# Nanobody changes against a Chloroflexota RNA 2',3'-cyclic phosphodiesterase

Target, RNA 2',3'-cyclic phosphodiesterase from Chloroflexota: MNLRLFIAVELPEEWLAALARVQEALRVAGLDALRWTRPEGIHLTLKFLGEVPEERLAEVVQAMTRAAARARPFTLRLGQLGAFGGPQRPRVLWAGVEGELEALTRLWRALEAEVRPLGFPPERDTLAPHLTLARVPEPAQREVAGRLANVLPRVALPELPPLDVAAIALMRSLLSPGGARYQRLAVAPLARNSS

Starting nanobody (VHH), numbered sequentially along the chain: EVQLVESGGGLVQPGGSLRLSCVGSGRDFTYGPEGWYRQAPGQEPEFLARIFRSGETEYADSVKGRFTISRDLAKSTVYLQMDYLKPEDTAVYYCNAPIDWDPDSAWGQGTQVTVSS

Predicted structure:
Amino acid sequence: MNLRLFIAVELPEEWLAALARVQEALRVAGLDALRWTRPEGIHLTLKFLGEVPEERLAEVVQAMTRAAARARPFTLRLGQLGAFGGPQRPRVLWAGVEGELEALTRLWRALEAEVRPLGFPPERDTLAPHLTLARVPEPAQREVAGRLANVLPRVALPELPPLDVAAIALMRSLLSPGGARYQRLAVAPLARNSS
Amino acid sequence: EVQLVESGGGLVQPGGSLRLSCVGSGRDFTYGPEGWYRQAPGQEPEFLARIFRSGETEYADSVKGRFTISRDLAKSTVYLQMDYLKPEDTAVYYCNAPIDWDPDSAWGQGTQVTVSS
């Protein structure tokens, strides 16, 4: 059996609840024709692996664990709202992250180095960290494009404690027309301080 | 952007056959449409069939032996041949094209299949 896999930083419940309220505020502000990420599934993707035979699961977990062991815990903060896809054809609405971005990039590079020999080449030269809130169906893109500049600045960002990044997780994606569901398969803690 | 358009749905008698088509386009569309799902009213969506880059196929137990997924790479089209249709196969059928660098996927708008005498 093949599993659709990715590696991500998961969010604590307080972050998920706050981001669900951001999604609702965006919906009320006039962006209601979108494919919304299920709130419980909002995450920070580090690496998409694609379809992987179940027999290879153990080697992927080992690679992820080795990568995690080369990084120390760090913190991130919630950043600005934005969109990918260009000004006339937005495809993804997201919340950004700020904070210890150099640490995040080092973790990402360690992960890329460990999974590349397993046949998972880099998808891009740099990480563009983001928390996907919604995807814009093609028929809605032009209408959404006309509204983004007005809507995004007016949606208040929640006050949140820092996001403590202390582990990464191997996730299975379960695709659905109503929005993907995600199942945690394994967790790899980052390296602890010597104390 | 990935666009997917399903076609080939309709009304068919029990025991009959239909062939669904899913045509894909868009600059982010690497392999064309790759899978089929269905959803009946009041039910959760159900995975039916998938075709991988290698040409390997995967089927849900509920349709194994009756449904066949295939593709034409030159036309960026994926097909679902449905044989020995039953009233419980009545649903909206969706194709999808997973985006390799994204945990979610692109979806078509759906095509209705109704199996009734």
């Amino acid at each position: 059996m093949n599993l659709r896999l990715f590696i991500a930083v998961e969010l604590p419940e307080e972050w998920l609840a706050a981001l669900a309220r951001v999604q609702e505020a965006l919906r009320v502000a006039g962006l209601d024709a979108l494919r919304w990420t299920r709130p419980e599934g909002i995450h920070l993707t580090l690496k998409f692996l694609g379809e992987v035979p179940e027999e290879r699961l153990a080697e992927v977990v080992q690679a992820m664990t080795r990568a995690a062991a080369r990084a120390r815990p760090f913190t991130l903060r919630l950043g600005q709202l934005g969109a990918f896809g260009g000004p006339q054809r937005p495809r993804v609405l997201w919340a950004g992250v700020e904070g210890e971005l150099e640490a995040l990039t080092r973790l990402w590079r360690a992960l890329e180095a460990e999974v590349r020999p397993l046949g998972f080449p880099p998808e891009r030269d740099t990480l563009a960290p983001h928390l996907t809130l919604a995807r814009v169906p093609e028929p809605a893109q032009r209408e959404v494009a006309g509204r983004l500049a007005n809507v995004l600045p007016r949606v208040a960002l929640p006050e949140l404690p820092p996001l403590d990044v202390a582990a990464i997780a191997l996730m299975r994606s379960l695709l659905s027309p109503g929005g993907a569901r995600y199942q945690r398969l394994a967790v790899a803690p980052l390296a602890r301080n010597s104390s | 952007e990935v666009q997917l358009v399903e076609s080939g749905g309709g009304l068919v008698q029990p025991g009959g056959s239909l062939r669904l088509s899913c045509v894909g386009s868009g600059r982010d569309f690497t392999y064309g449409p790759e899978g089929w799902y269905r959803q009946a009213p009041g039910q959760e969506p159900e995975f039916l069939a998938r075709i991988f880059r290698s040409g390997e196929t995967e089927y849900a137990d509920s349709v194994k032996g009756r449904f066949t997924i295939s593709r034409d790479l030159a036309k960026s089209t994926v097909y679902l041949q449905m044989d020995y249709l039953k009233p419980e196969d009545t649903a909206v059928y969706y194709c999808n094209a997973p985006i390799d660098w994204d945990p979610d996927s692109a979806w078509g708008q759906g095509t209705q299949v109704t199996v009734s005498s």

All structures and outcomes here come from a prediction model rather than from measurement, so real binding may differ.

## Mutant 1: D104→Y

Putting tyrosine at CDR3 position 104 underperforms the starting design in silico. The change trades a small acid for a large aromatic ring, but the model cannot place either nanobody reliably on the target, so there are no contacts to explain the result. The starting sequence remains the working design.

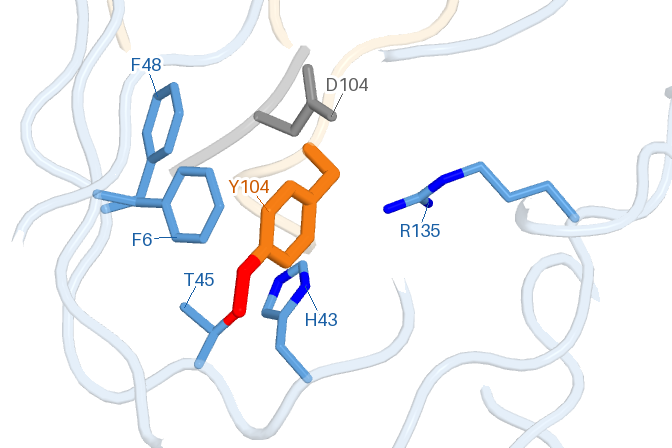
D104→Y near target F6, H43, T45, F48 and R135, with the old binder laid onto the new pose, the old side chain gray, the new one orange and target residues blue. Here and below, any dashes link polar atoms that lie close in one sampled model; only those that persist from model to model count as bonds in the text.

## Mutant 2: D102→S

Serine at 102, also in CDR3, ranks worse. It removes a negative charge and leaves a short polar side chain. The binding mode is still unresolved, so the loss cannot be traced to a particular interaction, and D102 stays.

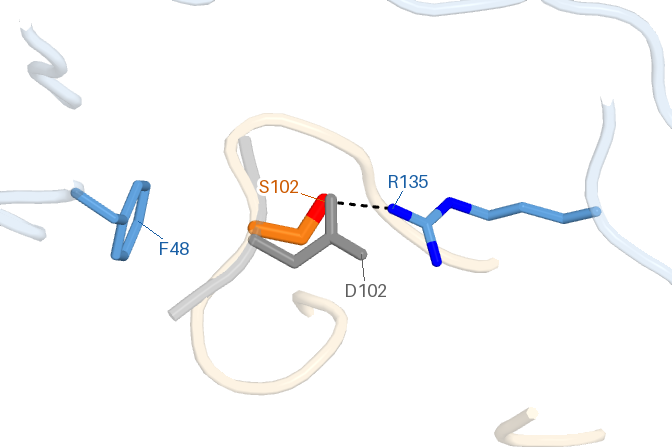
D102→S with target F48 and R135.

## Mutant 3: D102→E

Predicted affinity increases with glutamate at the same position. Where the aspartate version had no dependable placement, E102 lies against target R135 and hydrogen-bonds through its backbone to target R4.

Glutamate keeps the charge that serine removed and reaches one methylene farther than aspartate. A reasonable inference is that this arginine-bearing part of the target suits an acid with enough reach. This mutant becomes the working design.

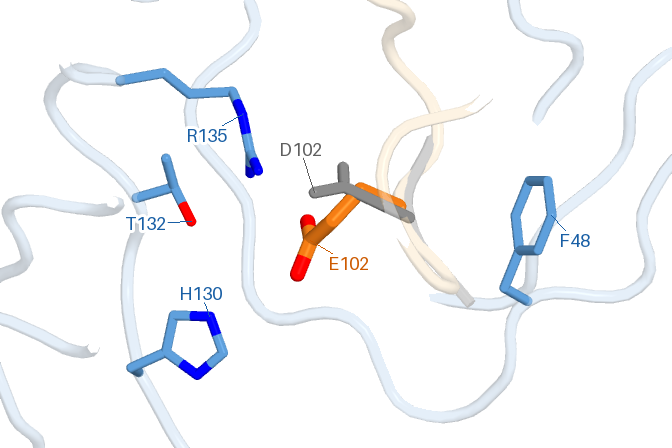
D102→E with target F48, H130, T132 and R135.

## Mutant 4: P98→E/I99→Y/W101→G/S105→A

Together, these four CDR3 changes are predicted to be beneficial. P98 had no consistent contact, whereas E98 rests against target R4 and forms a salt bridge with it, though it also comes near the like-charged target E51. Y99 lies against target R135, as isoleucine did. G101 only grazes target F48 and E123, where tryptophan made fuller contact, and A105 takes over serine's contact with target L175.

Elsewhere, binder E1 gains backbone-to-backbone hydrogen bonds with target V136 and E138, and binder Q3 meets target P139. Binder F52 loses its contact with target E51, binder E58 its hydrogen bond to the backbone of target N2, and binder P103 its backbone bond to target R4.

The salt bridge is an appealing explanation, but no single change can take the credit. All four carry forward.

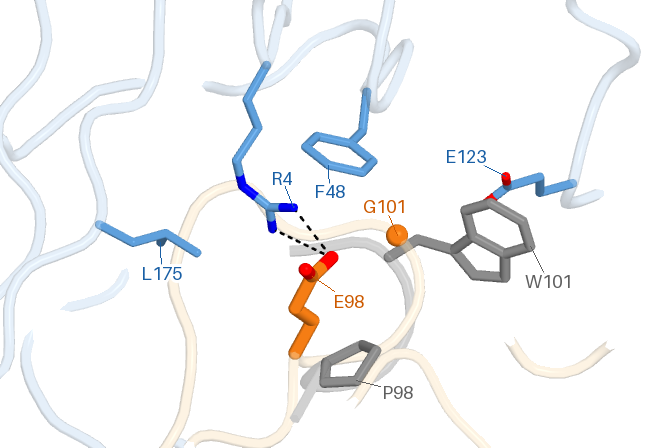
W101→G and P98→E with target R4, F48, E123 and L175.

## Mutant 5: F52→Y/D100→P

The modelled interaction gets stronger with this pair. In CDR2, F52 had no lasting contact, and Y52 just brushes target E51. In CDR3, D100 sat close to target E123, acid against acid, while P100 makes no persistent contact. Binder P103 also recovers its backbone hydrogen bond to target R4.

Proline may help by removing the repulsion or by stiffening the loop, although its effect cannot be separated from the tyrosine's. Both join the working design.

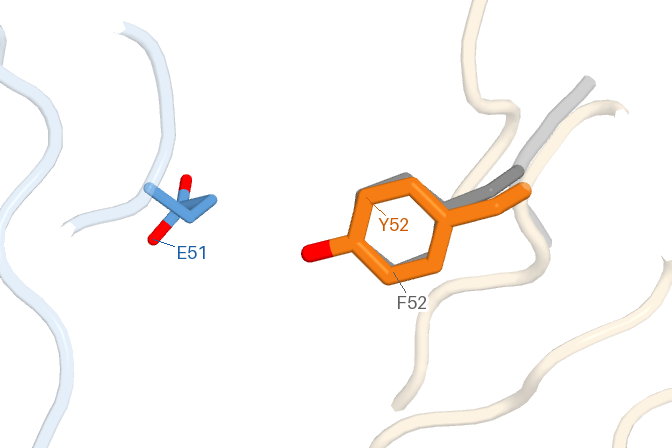
F52→Y with target E51.

## Mutant 6: G32→Y

This CDR1 change is predicted to be neutral. Neither glycine nor tyrosine at 32 engages the target consistently. A backbone hydrogen bond appears between binder A105 and target R35, but it brings no clear advantage, and the working design keeps G32.

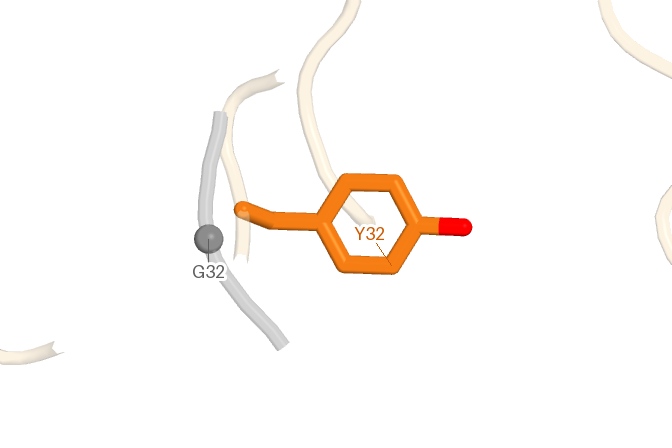
G32→Y, with no target residue close enough to be drawn.

## Mutant 7: G101→E/P103→G

This CDR3 double mutant underperforms in silico. Compared with glycine's light touch on target F48 and E123, E101 looks attractive, making a salt bridge with target R135 and a backbone hydrogen bond to target R4. P103, however, was nestled against target F6, F48 and Y182, with backbone hydrogen bonds to target R4 and S173. G103 merely skims target R135, S173, L175, A180 and Y182.

Binder Y99 loses its hydrogen bond to target R35 and its contact with target R135, and binder E1 loses its bond to target V136. New contacts from binder Y52 to target N2, binder E98 to target L175 and the binder Y99 backbone to target R4 do not compensate.

Losing a rigid ring among aromatic side chains plausibly costs more than the salt bridge returns, though neither change is tested alone. Both are dropped.

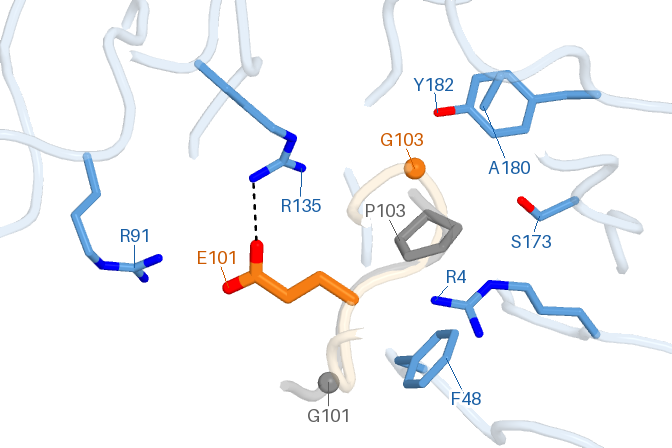
P103→G and G101→E with target R4, F48, R91, R135, S173, A180 and Y182.

## Mutant 8: R50→N/P103→M

Predicted affinity decreases sharply, and the model no longer settles on a binding mode. R50 in CDR2 had lain against target E51 and formed a salt bridge with it, which neutral asparagine cannot do. Methionine at 103 is hydrophobic, but it lacks the compact ring that sat among the target's aromatics and restrained the backbone. Either loss could be responsible, and the working design is unchanged.

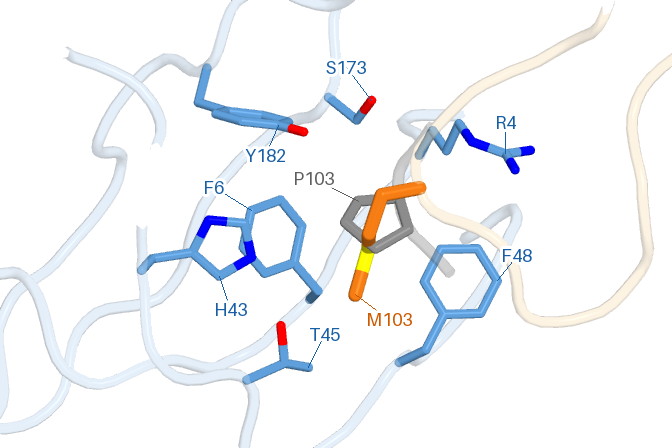
P103→M with target R4, F6, H43, T45, F48, S173 and Y182.

## Mutant 9: D28→P/P103→V

This combination ranks far worse. CDR1 position 28 has no regular target contact as aspartate or proline. V103 keeps the backbone bond to target R4 and the contacts with target F6 and Y182, and adds target T45, but it gives up target F48 and the bond to target S173.

As in mutant 7, binder Y99 lets go of target R35 and R135, and binder E1 loses its bond to target V136. The gains are hydrogen bonds from binder Y52 to target N2 and from the binder G101 backbone to target E123, plus a contact between binder E98 and target L175.

The repeated pattern suggests that P103 helps position the rest of the binder, though P28 could do its own harm by reshaping CDR1. Neither change is kept.

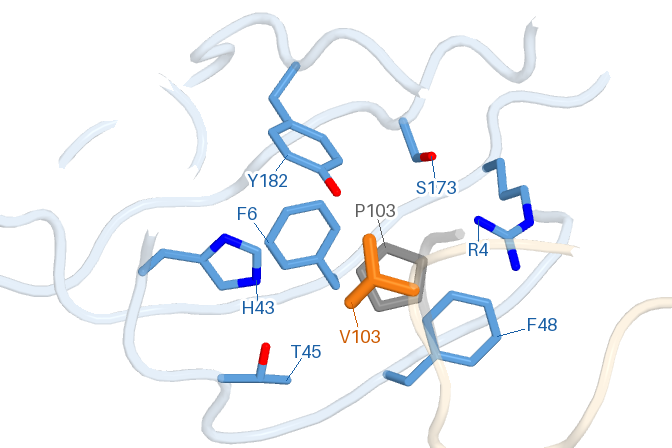
P103→V with target R4, F6, H43, T45, F48, S173 and Y182.

## Mutant 10: S54→D

Aspartate at CDR2 position 54 ranks about the same as serine. Neither residue holds a contact with the target, so the added charge seems to have nothing to pair with. S54 is retained.

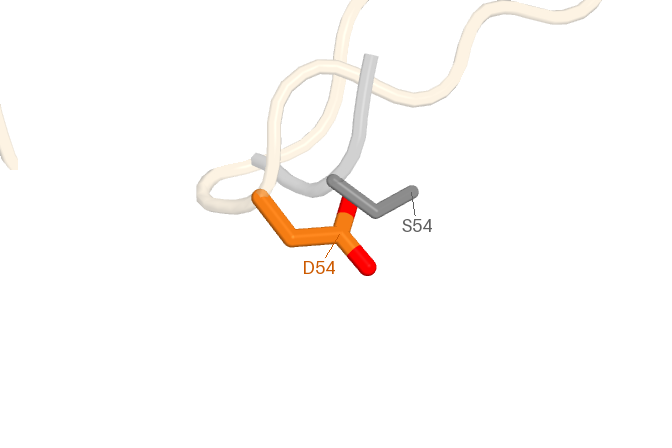
S54→D, with no target residue near enough to show.

## Mutant 11: Y99→N/D104→F

These CDR3 changes are predicted to be strongly deleterious, and the placement of the nanobody becomes uncertain. Y99 had hydrogen-bonded to target R35 while lying against target R135, and asparagine is probably too short to do both. D104 had rested against target A180, where a bulky phenylalanine may fit poorly. The two effects cannot be separated, and both changes are discarded.

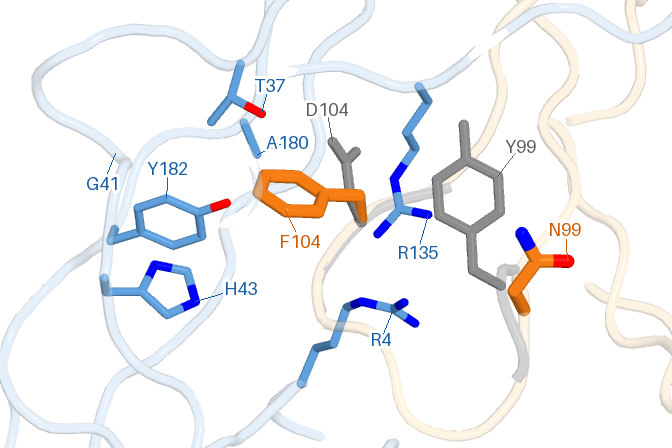
D104→F and Y99→N with target R4, T37, G41, H43, R135, A180 and Y182.

## Mutant 12: G32→Y/E34→M

This CDR1 pair outperforms the working design in silico. Neither position makes a sustained target contact before or after, so the contacts do not explain the gain.

Since G32→Y alone was neutral, the benefit probably comes from M34, by itself or together with Y32. Replacing an acid with a hydrophobic side chain might support the nanobody's own loop structure, but that is speculation. Both changes carry forward.

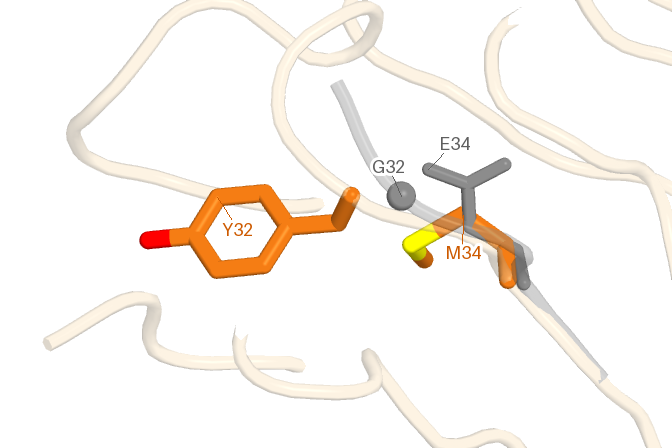
G32→Y and E34→M, with no target residue within drawing range.

## Mutant 13: P103→L/D104→S

The modelled interaction gets much weaker, leaving no trustworthy arrangement of the two proteins. The changes replace P103, with its aromatic contacts and backbone bonds to target R4 and S173, and D104, which sat against target A180. After methionine and valine, leucine is another hint that hydrophobicity alone is not enough at 103, although removing the neighboring acid could also matter. The working design keeps P103 and D104.

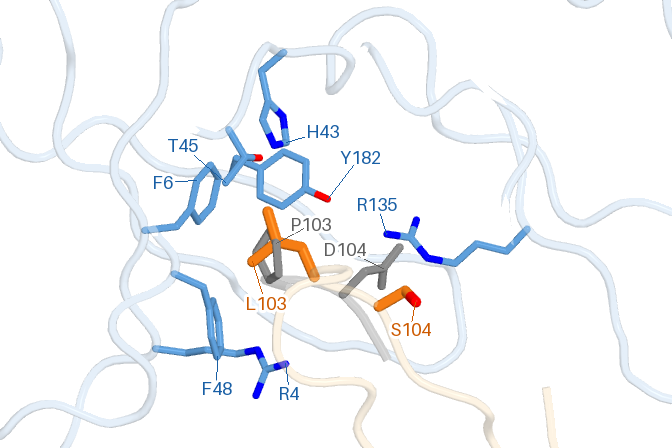
P103→L and D104→S with target R4, F6, H43, T45, F48, R135 and Y182.

## Mutant 14: G26→S/N96→D

This mutant underperforms by a wide margin in silico and cannot be placed with confidence. The original contacts were slight: G26 in CDR1 grazed target E138, and N96 in CDR3 grazed target L175.

Such light contacts hardly account for so large a drop. Serine may disfavor a backbone shape that glycine allows, or aspartate may put a charge in an unwelcoming spot beside the leucine. Neither is adopted.

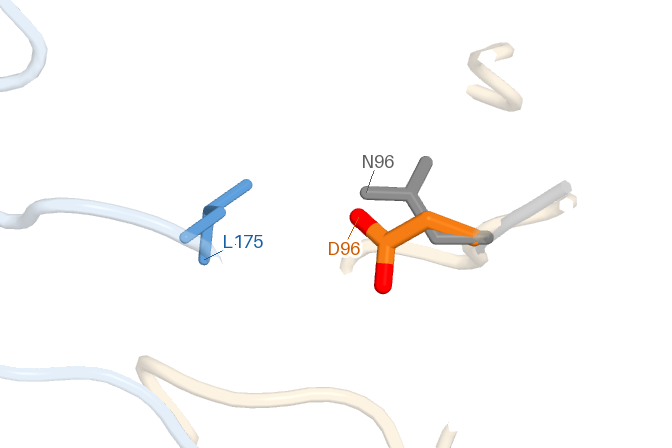
N96→D with target L175, the variant laid onto the earlier design's pose.

## Mutant 15: Y99→E/D104→N

Predicted affinity decreases steeply for this CDR3 pair, again without a well-defined complex. Glutamate might seem a natural partner for target R35 and R135, but it lacks the broad ring that Y99 laid against R135. Asparagine keeps roughly the shape of D104 beside target A180 while removing its charge. The ring, the charge or both may be needed, so Y99 and D104 stay.

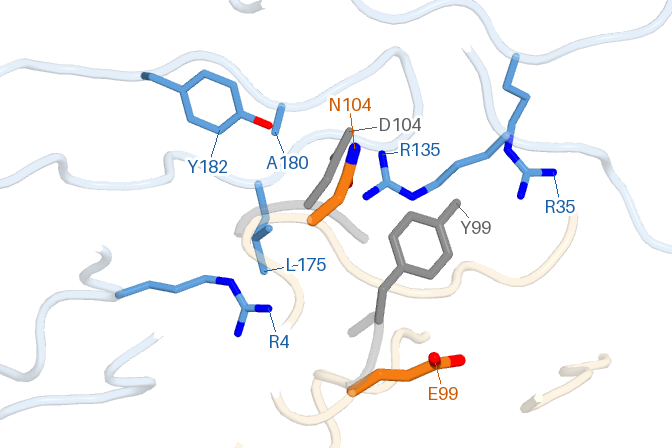
D104→N and Y99→E with target R4, R35, R135, L175, A180 and Y182.

## Mutant 16: E102→W

Tryptophan at 102 ranks far worse than glutamate. It keeps the backbone bond to target R4, lies against target F84, H130 and R135, and hydrogen-bonds to H130. Binder E58 also gains a contact with target N2. What disappears is the salt bridge that E102 makes with target R135 in the working design.

Read alongside the serine and aspartate results, this single change suggests that a well-placed negative charge is worth more here than extra contact area. E102 is retained.

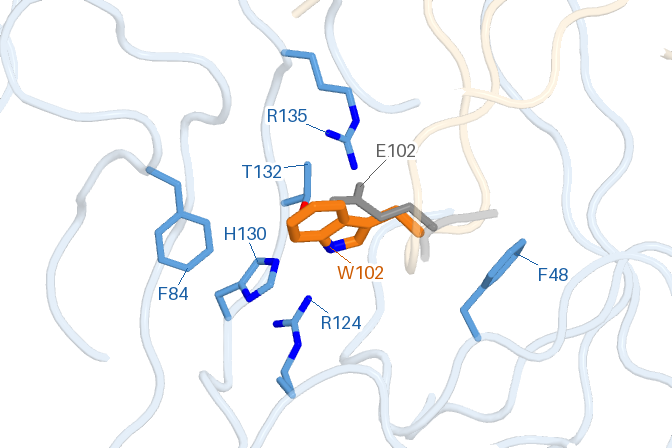
E102→W with target F48, F84, R124, H130, T132 and R135.

## Mutant 17: F29→I

Isoleucine at CDR1 position 29 is predicted to be beneficial. Like phenylalanine, it has no stable contact with the target, but binder E1 now rests against target R91. The smaller, branched side chain may let CDR1 and the nearby N-terminus settle differently, which would be an indirect effect. The change is kept.

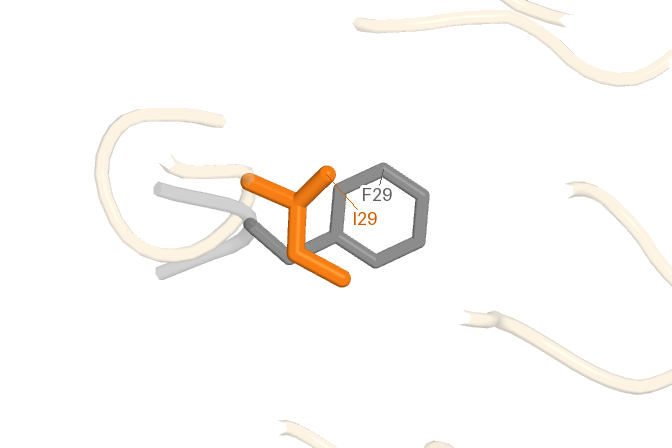
F29→I, with no target residue close enough to appear.

## The resulting design

Mutant 17 is the best design overall. It ranks far better than the start, and its predicted interface is confident. It carries F29→I/G32→Y/E34→M/F52→Y/P98→E/I99→Y/D100→P/W101→G/D102→E/S105→A.

Sequence: EVQLVESGGGLVQPGGSLRLSCVGSGRDITYYPMGWYRQAPGQEPEFLARIYRSGETEYADSVKGRFTISRDLAKSTVYLQMDYLKPEDTAVYYCNAEYPGEPDAAWGQGTQVTVSS

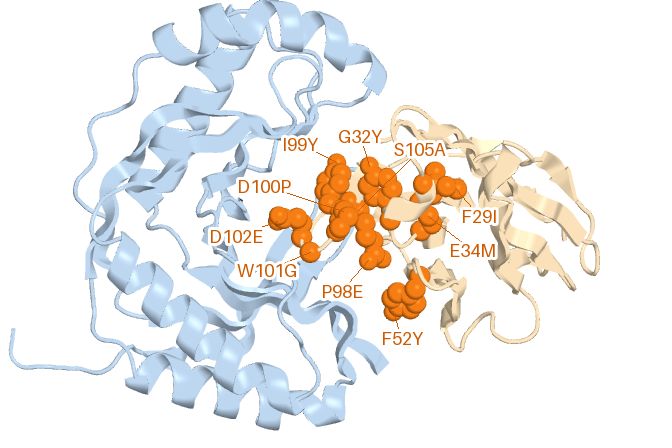
The whole final complex, with the target pale blue, the binder pale orange and the side chains that differ from the start as orange spheres.

## What this target wants from a binder

The predictions favor a CDR3 that pairs acids with the target's strand arginines and sets a compact ring among its aromatics. The clearest case is glutamate at binder 102, which forms a salt bridge with target R135 and is supported by single changes. Binder E98 pairs with target R4, and binder Y99 lies along target R135. Binder P103 fits against target F6, F48 and Y182 while its backbone bonds to target R4 and S173. Beside it, aspartate is preferred at 104, next to target A180, and the small A105 touches target L175 and bonds through its backbone to target R35. The evidence for these other positions comes mostly from combined changes.

Around that core, the modelled complex uses a positive charge at binder R50 for target E51. From the framework, binder E1 forms salt bridges with target R91 and R135 and backbone bonds with target V136 and E138, and binder E44 pairs with target R181. The rings of binder Y37, P45, Y94 and W107 cover the target's L175–P177 loop. These framework residues are never varied, so their importance is inferred from the structure alone. CDR1 changes such as I29 and the Y32/M34 pair can also help without touching the target.

The predictions argue against serine, aspartate or tryptophan at binder 102, and probably against an acid at binder 100, next to target E123. Every mutant that replaces binder Y99, P103 or D104 fares worse, as do the pairs that alter binder R50 or G26 and N96. An added salt bridge or a larger contact surface is no sure gain in the model if it comes at the expense of the E102 charge or the P103 fit.